Mutations in a minibinder against a Thermotogae sterol-binding domain protein

The target was a sterol-binding domain protein from Thermotogae, represented by a sequence that may cover only one domain.

Target sequence: MTVREAVCKIKSLRAERLSEISGTYMFFIAGGEPSKFAVEILDGRLEVYEEDKPSDCSISTDLETFEGIVGGAVNPFAAFMSGKLKISGDLTFAMKLNKLLGGE

The site was a largely helical patch with a nonpolar centre, faced by helices 1 and 3 of an 83-residue minibinder.

Starting binder sequence: SVNEAYNFGANALLEVKKEKNPKKKAKMAKKYIKEGDKIIKGLKKEIKNAKDKNSEEVKQIKYAIGFLRLVRKELKKILKKLQ

Folding the sequences together gives this model.
């Protein structure tokens, strides 16, 4: 799954799921296309931006790790614990990120 | 398994944070700390029984233990705040 395809999948998340993952997430994906995007989830609304945005949670990774996570081959918590996925913010954002990127 | 450990830790922390009643929140945190410790013991036994202790499988088990320890630390912080 490409970065572009993953962004499209995020845009299609069901409204009932959004309250659990509310917040602003800023992604930096070295070698990705796009190489950065922000997801803003507030008040049952989801917006995606392909520019820098102030965020509650900043996520940095490389293209291989990102594609592995969104394709289901890489557990995002394992990537976090190994340092392949760097997450700023409190630990609950790691939980929300898992639901955003790879959860059912 | 490693996936079960991650799912437990993620759900435990989110459920405790979602609970608004302080007495219920403390009870949940204590319960999940105990359950997490049991899972850690099982994972450590898997490492002890592993044929190759430097394998990728053992490395992934160690990551899962580390994650559960992070969850335990957060749950203990929540519990201390409720006392």
């Amino acid at each position: 799954m490409t970065v572009r395809e993953a962004v499209c999948k995020i845009k299609s998340l069901r409204a009932e799921r959004l309250s659990e993952i509310s917040g602003t997430y800023m992604f930096f994906i070295a070698g990705g296309e796009p190489s950065k995007f922000a997801v803003e989830i507030l008040d049952g609304r989801l917006e995606v931006y392909e520019e820098d945005k102030p965020s509650d949670c900043s996520i940095s990774t490389d293209l291989e790790t990102f594609e592995g996570i969104v394709g289901g081959a890489v557990n995002p918590f394992a990537a976090f614990m190994s340092g392949k996925l760097k997450i700023s913010g409190d630990l609950t954002f790691a939980m929300k990120l898992n639901k955003l990127l790879g959860g059912e | 398994s490693v996936n079960e450990a991650y799912n437990f830790g993620a759900n435990a922390l989110l459920e405790v944070k979602k609970e608004k009643n302080p007495k219920k929140k403390a009870k949940m945190a204590k319960k999940y700390i105990k359950e997490g410790d049991k899972i850690i013991k099982g994972l450590k036994k898997e490492i002890k029984n592993a044929k190759d202790k430097n394998s990728e499988e053992v490395k992934q088990i160690k990551y899962a233990i580390g994650f559960l320890r992070l969850v335990r630390k957060e749950l203990k912080k929540i519990l201390k705040k409720l006392q």

All structures and binding outcomes described here were computed predictions, not measurements. In the starting model, binder Y6, A10, L13 and L14 in helix 1, with Y63, F67, L70 and E74 in helix 3, covered target N75, F77, A78, M81, S82, L91, T92 and M95. Binder N3 formed a hydrogen bond with target N75, and binder K17 a salt bridge with target D90. Each candidate was made by mutating the running best, initially this starting binder, and was compared with it.

1. The first candidate combined Q60->I and G66->V in helix 3, where Q60 had grazed target A78 and G66 had grazed target M81. It ranked far worse than the starting design, and the binder could not be placed reliably on the target. Both new side chains branch close to the backbone and may have strained the helix, although their effects were not separated.

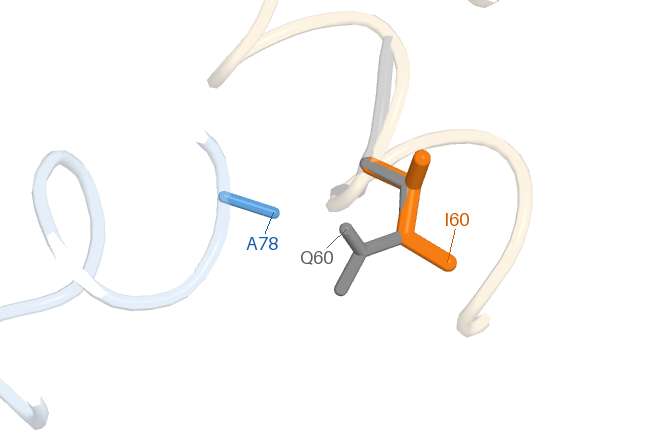
Binder Q60->I near target A78, overlaid on the earlier design's pose, with the old side chain gray, the new one orange and target residues blue. The close-ups each come from a single predicted structure, whose polar contacts are dashed; the text follows the consensus of the predictions, so the two can differ.

2. Mutations A10->G, L14->E, Q60->M and R69->K came together. A10 had rested against target F77 and M95, L14 against target M95 and Q60 lightly against target A78, while R69 had no consistent partner. Predicted affinity decreased sharply, with no dependable binding geometry. Removing a methyl group and introducing a charge beside target M95 plausibly disrupted the nonpolar contact.

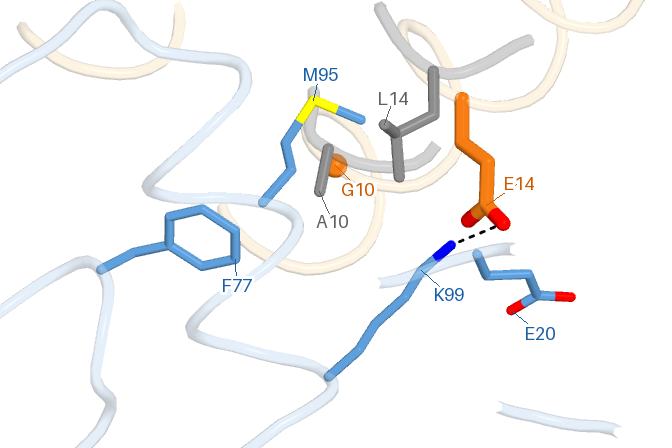
Binder L14->E and A10->G with target E20, F77, M95 and K99.

3. The single mutation A10->F replaced the helix 1 alanine that lay against target F77 and M95. This candidate scored far below the running best, and its placement was uncertain. The space probably accommodated a methyl group but not an aromatic ring, however well the ring matched its nonpolar surroundings chemically.

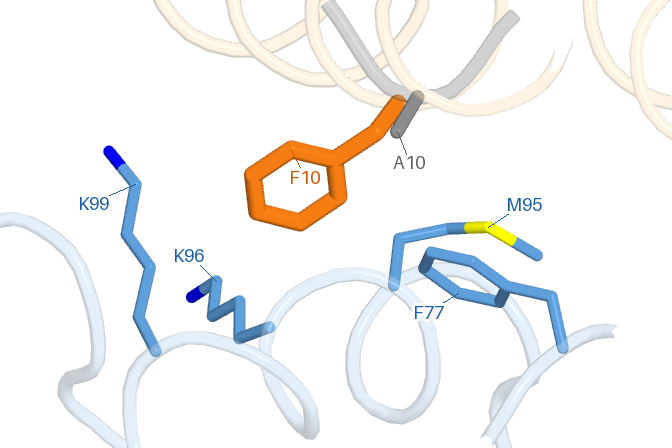
Binder A10->F with target F77, M95, K96 and K99.

4. L14->S put a small polar residue in place of the helix 1 leucine that contacted target M95. The ranking was essentially unchanged, and the mutation was not kept. S14 only brushed target K99. Binder L13 lost contact with target T92, binder E74 with target L91, and binder K17 lost its salt bridge to target D90, suggesting that these interactions contributed little at this stage.

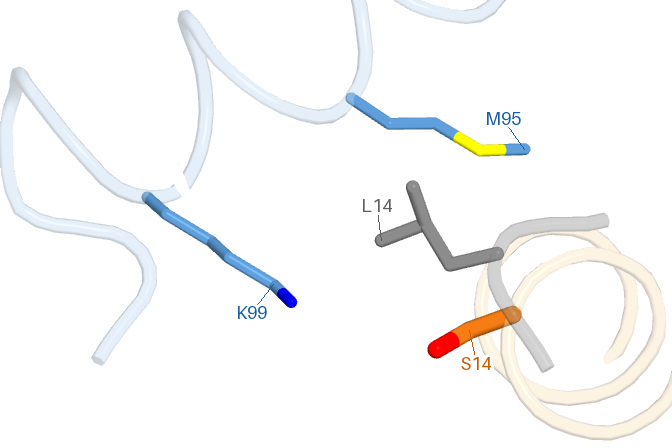
Binder L14->S with target M95 and K99.

5. This candidate carried G9->Y, A10->L and L13->Y in helix 1 and Y63->L in helix 3. G9 had skimmed target M95, A10 had met target F77 and M95, L13 target L91 and T92, and Y63 target M81 and S82. The modelled interface deteriorated severely, leaving no trustworthy arrangement. Crowding at binder position 10 would agree with candidate 3, but the other mutations could also have contributed.

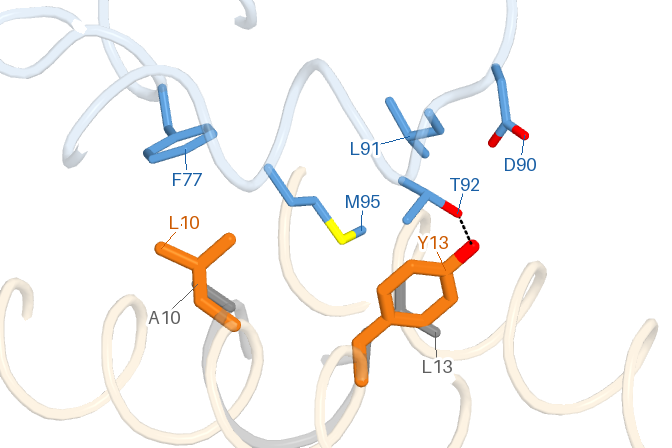
Binder L13->Y and A10->L with target F77, D90, L91, T92 and M95.

6. V2->T in helix 1 was paired with E74->A in helix 3. V2 had made no lasting target contact, whereas E74 had leaned on target L91. Predicted affinity increased, and the candidate became the running best with both mutations. Neither new residue engaged the target consistently. Elsewhere, binder N7 gained a hydrogen bond to target N98, binder L13 lost contact with target L91, and the salt bridge from binder K17 to target D90 disappeared. Removing a carboxylate from beside a nonpolar side chain may have helped, though neither mutation was tested alone.

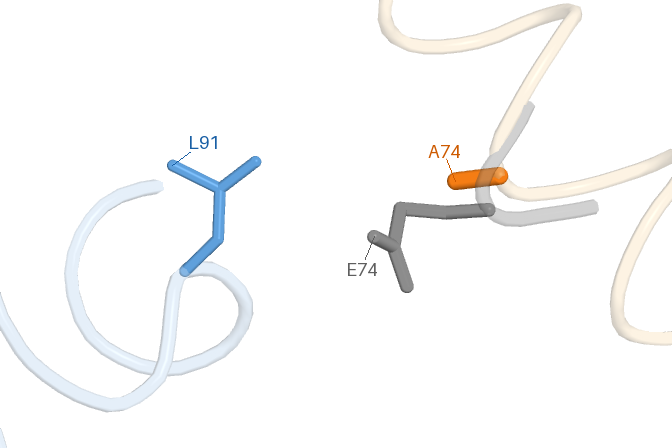
Binder E74->A with target L91.

7. L14->Y and Y63->Q altered both contacting helices. L14 now lay against target T92, M95 and K96, and Y63 against target M81 and S82. By the score, the candidate was greatly inferior, and its position on the target was unresolved. Glutamine may have failed to replace the broad ring over target M81, or tyrosine may have been too bulky at binder position 14.

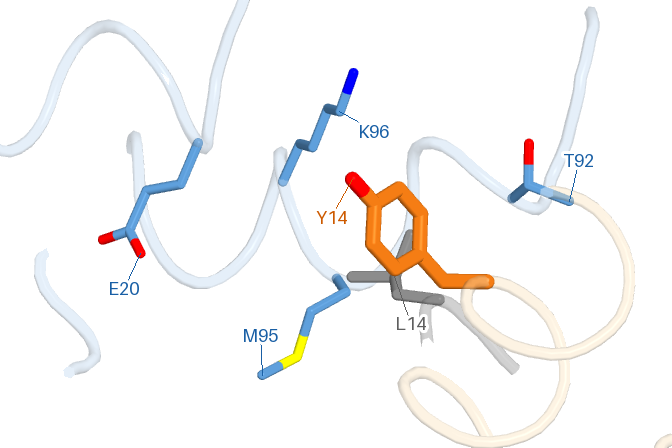
Binder L14->Y with target E20, T92, M95 and K96.

8. L14->Y was next combined with N11->E, also in helix 1. N11 had made marginal contact with target K99, and L14 had touched target T92, M95 and K96. The pair ranked much worse. E11 had no stable partner, while Y14 contacted target E20 and K99 and formed a hydrogen bond with that glutamate. Binder L13 regained target L91, but binder N7 lost its bond to target N98, and binder K17 approached the like-charged target K96. The new contacts apparently did not offset the lost packing and possible repulsion.

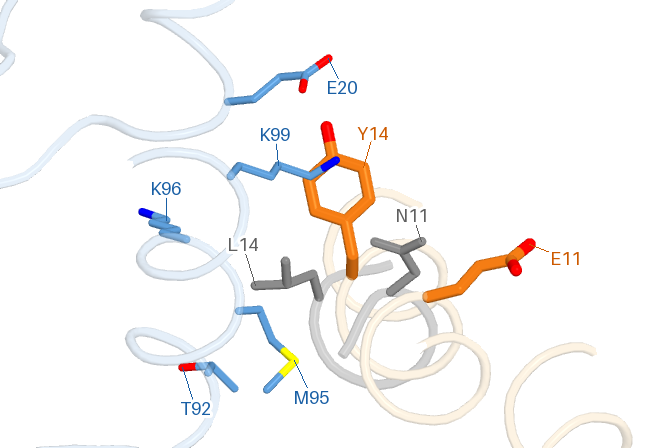
Binder L14->Y and N11->E with target E20, T92, M95, K96 and K99.

9. L14->R alone replaced the same leucine beside target T92, M95 and K96. It scored below the running best. R14 sat close to the positive charge of target K99, and again binder L13 regained target L91 while binder N7 lost its bond to target N98. Charge repulsion was a likely cause, consistent with the earlier tolerance of a small, neutral serine.

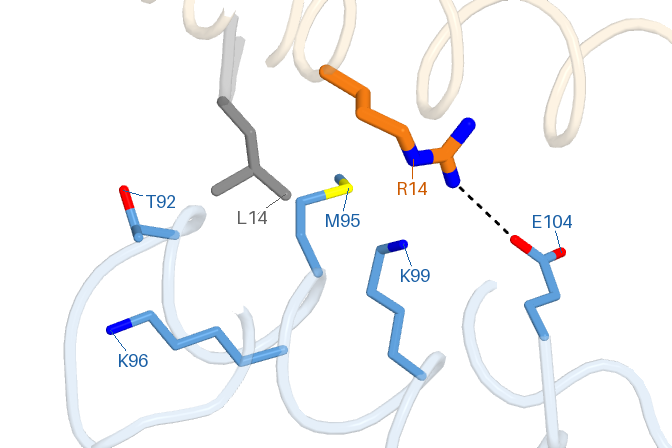
Binder L14->R with target T92, M95, K96, K99 and E104.

10. K17->I in helix 1 accompanied F67->D in helix 3. K17 had just reached target T92, and F67 had nestled among target F77, M81 and M95. Predicted affinity decreased steeply, and no credible complex emerged. Exchanging a ring for a carboxylate in this nonpolar cluster was the likelier cause, since burying an unpaired charge is costly, but it was not isolated.

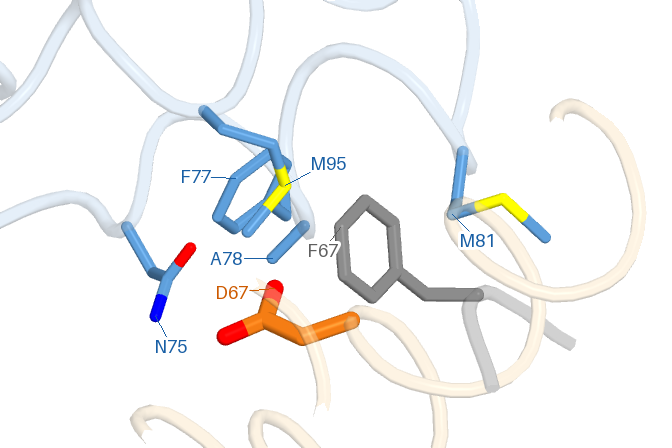
Binder F67->D with target N75, F77, A78, M81 and M95.

11. L13->F enlarged a helix 1 residue that by then contacted target M95. The modelled interface improved, and this candidate became the running best. F13 retained target M95 and extended to target L91 and T92. As the only mutation, it accounted for the gain, probably because its ring covered nonpolar surface that leucine spanned incompletely.

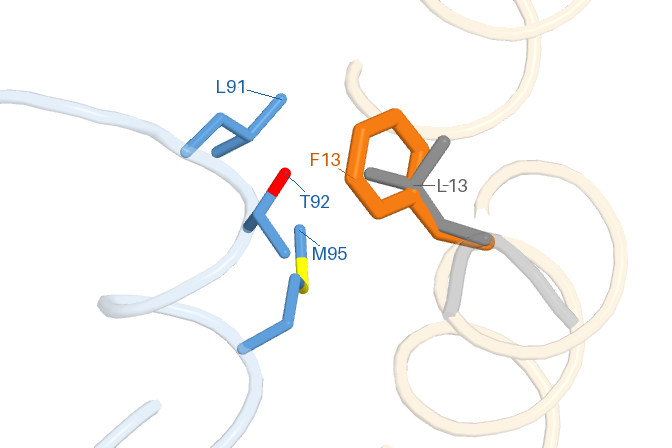
Binder L13->F with target L91, T92 and M95.

12. K18->A in helix 1 and K59->R in helix 3 replaced lysines that had no persistent target contact. The candidate scored far below the running best, and its binding mode could not be established. The contacts did not explain this result.

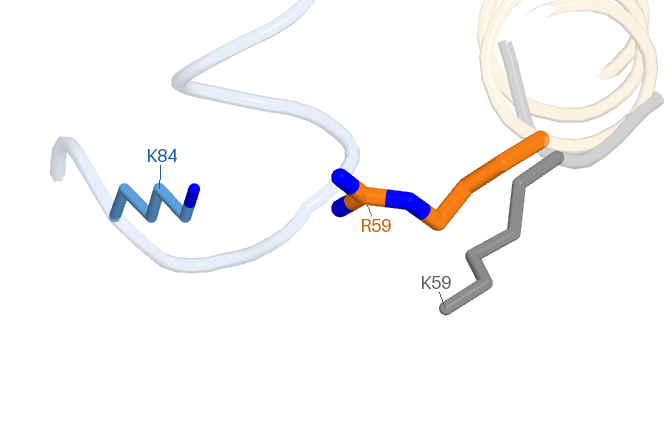
Binder K59->R near target K84, overlaid on the earlier design's pose.

13. A10->G and Q60->M were tried as a pair. A10 had fitted against target F77 and M95, and Q60 had lightly touched target A78. A large decrease in predicted affinity followed, with no reliable placement. Glycine removes the contacting methyl group and tends to destabilize helices. Together with candidate 3, this suggested a narrow size preference at binder position 10, although Q60->M was present in both glycine candidates.

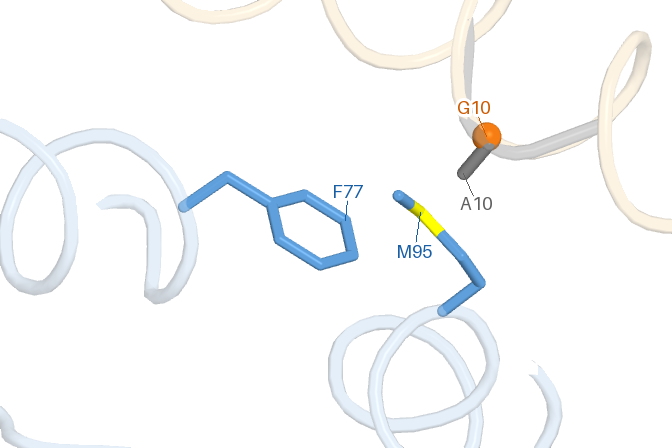
Binder A10->G near target F77 and M95, overlaid on the earlier design's pose.

14. N7->R and A74->F introduced larger side chains into helices 1 and 3. N7 had formed the hydrogen bond to target N98, and A74 had come just within reach of target L91. The result was far inferior by the score, and the geometry was poorly defined. Arginine may have been too long to preserve the bond, or phenylalanine may have crowded target L91.

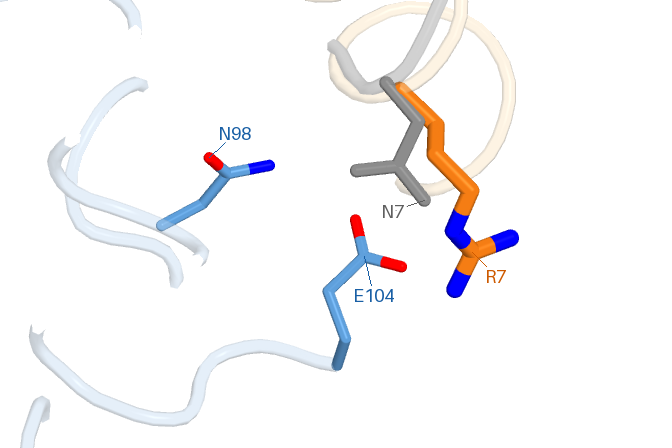
Binder N7->R near target N98 and E104, overlaid on the earlier design's pose.

15. L70->E and V71->I changed neighbours in helix 3. L70 had pressed against target F80 and L91, while V71 had grazed target M95. The modelled interface deteriorated greatly, and no dependable contacts could be assigned. A charge facing nonpolar side chains seemed a more probable cause than the conservative change at binder position 71.

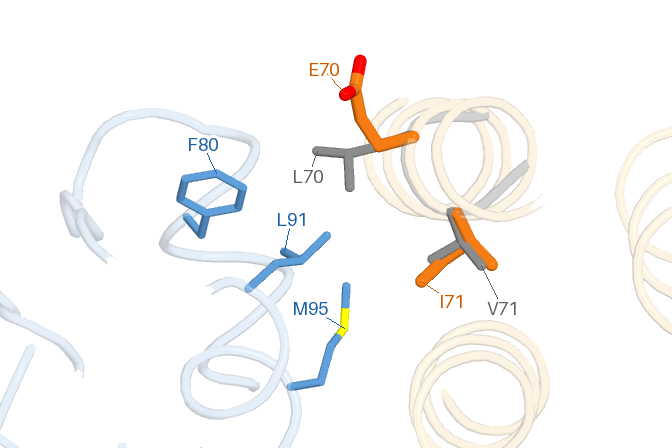
Binder L70->E and V71->I near target F80, L91 and M95, overlaid on the earlier design's pose.

16. This candidate combined Y6->L, N7->D, F13->I and Y63->M. Y6 had covered target N75, F77 and A78, and N7 had bonded to target N98. F13 had spanned target L91, T92 and M95, and Y63 target M81 and S82. It ranked far worse, without a settled orientation. Replacing the aromatic rings may have sacrificed a close fit even though their substitutes were hydrophobic, but the new aspartate could also have mattered.

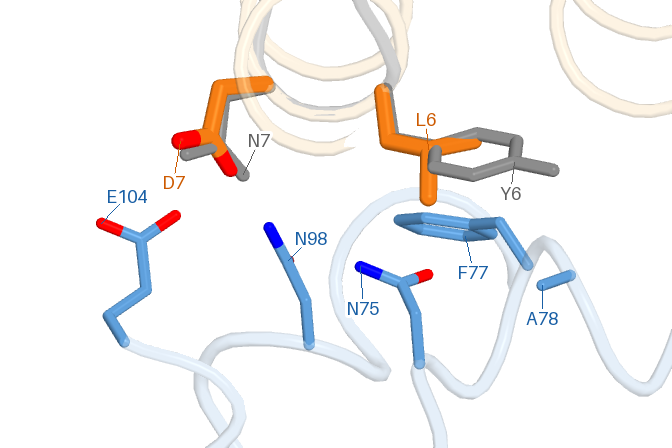
Binder Y6->L and N7->D near target N75, F77, A78, N98 and E104, overlaid on the earlier design's pose.

17. F13->W in helix 1 came with E46->Q in helix 2 and with A74->H and K81->A in helix 3. F13 had contacted target L91, T92 and M95, A74 had brushed target L91, and binder E46 and K81 had no regular target partners. The candidate scored above the running best and replaced it, carrying all four mutations forward. W13 kept the phenylalanine's contacts and added a hydrogen bond to target T92, while Q46, H74 and A81 made no sustained target contact. Tryptophan's large ring and hydrogen-bond donor offered the most direct explanation, though its contribution was not isolated.

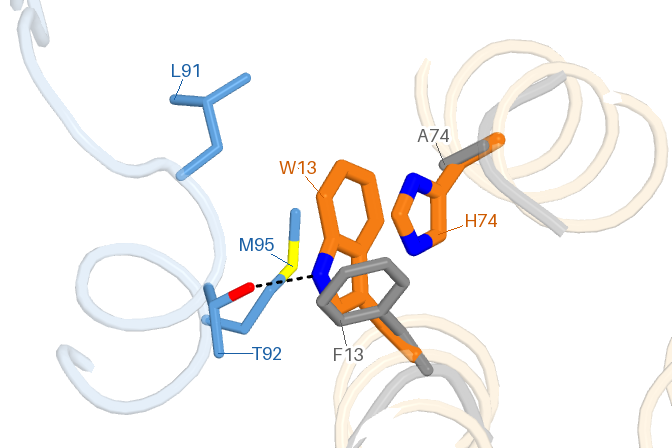
Binder F13->W and A74->H with target L91, T92 and M95.

18. F67->I substituted a smaller, branched side chain for the helix 3 ring among target F77, M81 and M95. Predicted affinity decreased greatly, and the binder's placement became unreliable. Hydrophobicity alone appeared insufficient here, and the size and flat shape of phenylalanine probably mattered as well.

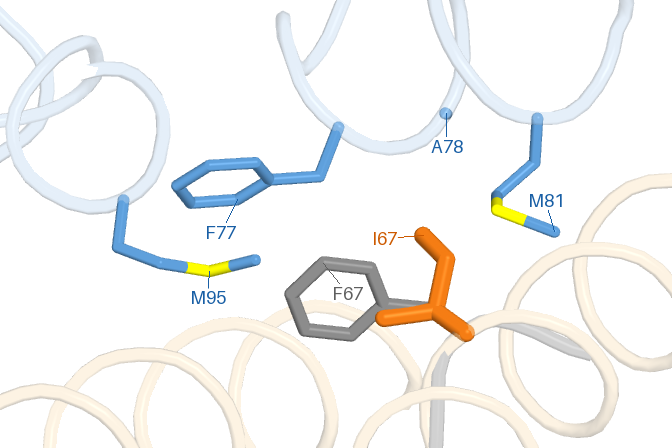
Binder F67->I near target F77, A78, M81 and M95, overlaid on the earlier design's pose.

The best design overall was candidate 17, which ranked far better than the starting design and had a confidently predicted interface. Relative to the start, it carried V2->T, L13->W, E46->Q, E74->H and K81->A.

Final binder sequence: STNEAYNFGANAWLEVKKEKNPKKKAKMAKKYIKEGDKIIKGLKKQIKNAKDKNSEEVKQIKYAIGFLRLVRKHLKKILKALQ

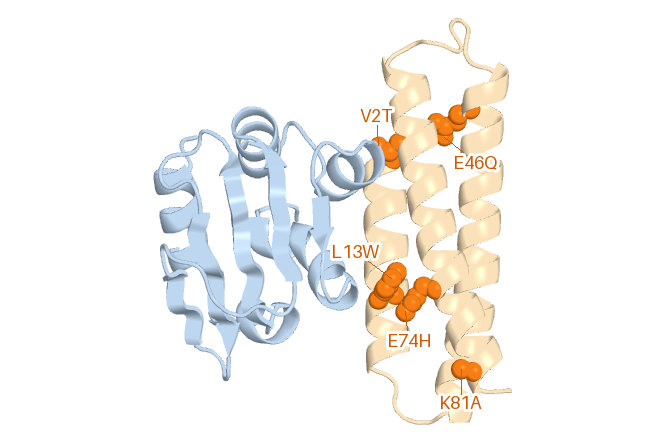
The whole final complex, with the target pale blue, the binder pale orange and side chains that differ from the start as orange spheres.

The predictions favored a close nonpolar fit around target F77, M81 and M95, with a small alanine at binder position 10 and phenylalanine at 67. They also favored an aromatic residue at binder position 13, reaching target L91, T92 and M95, where tryptophan could add a hydrogen bond. Single mutations supported the size preferences at all three positions. Binder position 14 suited leucine, tolerated serine in the starting design and fared worse with arginine near target K99.

Less direct evidence, from combined mutations, favored keeping binder Y6 over target F77 and A78, binder Y63 over target M81 and S82, binder L70 beside target F80, and binder N7 bonded to target N98. Binder N3 also bonded to target N75 but was never varied. The predictions argued against charges facing the nonpolar patch at binder positions 67 and 70, glycine or bulky residues at 10, tyrosine or positive charge at 14, and the replacement of interface rings with aliphatic side chains.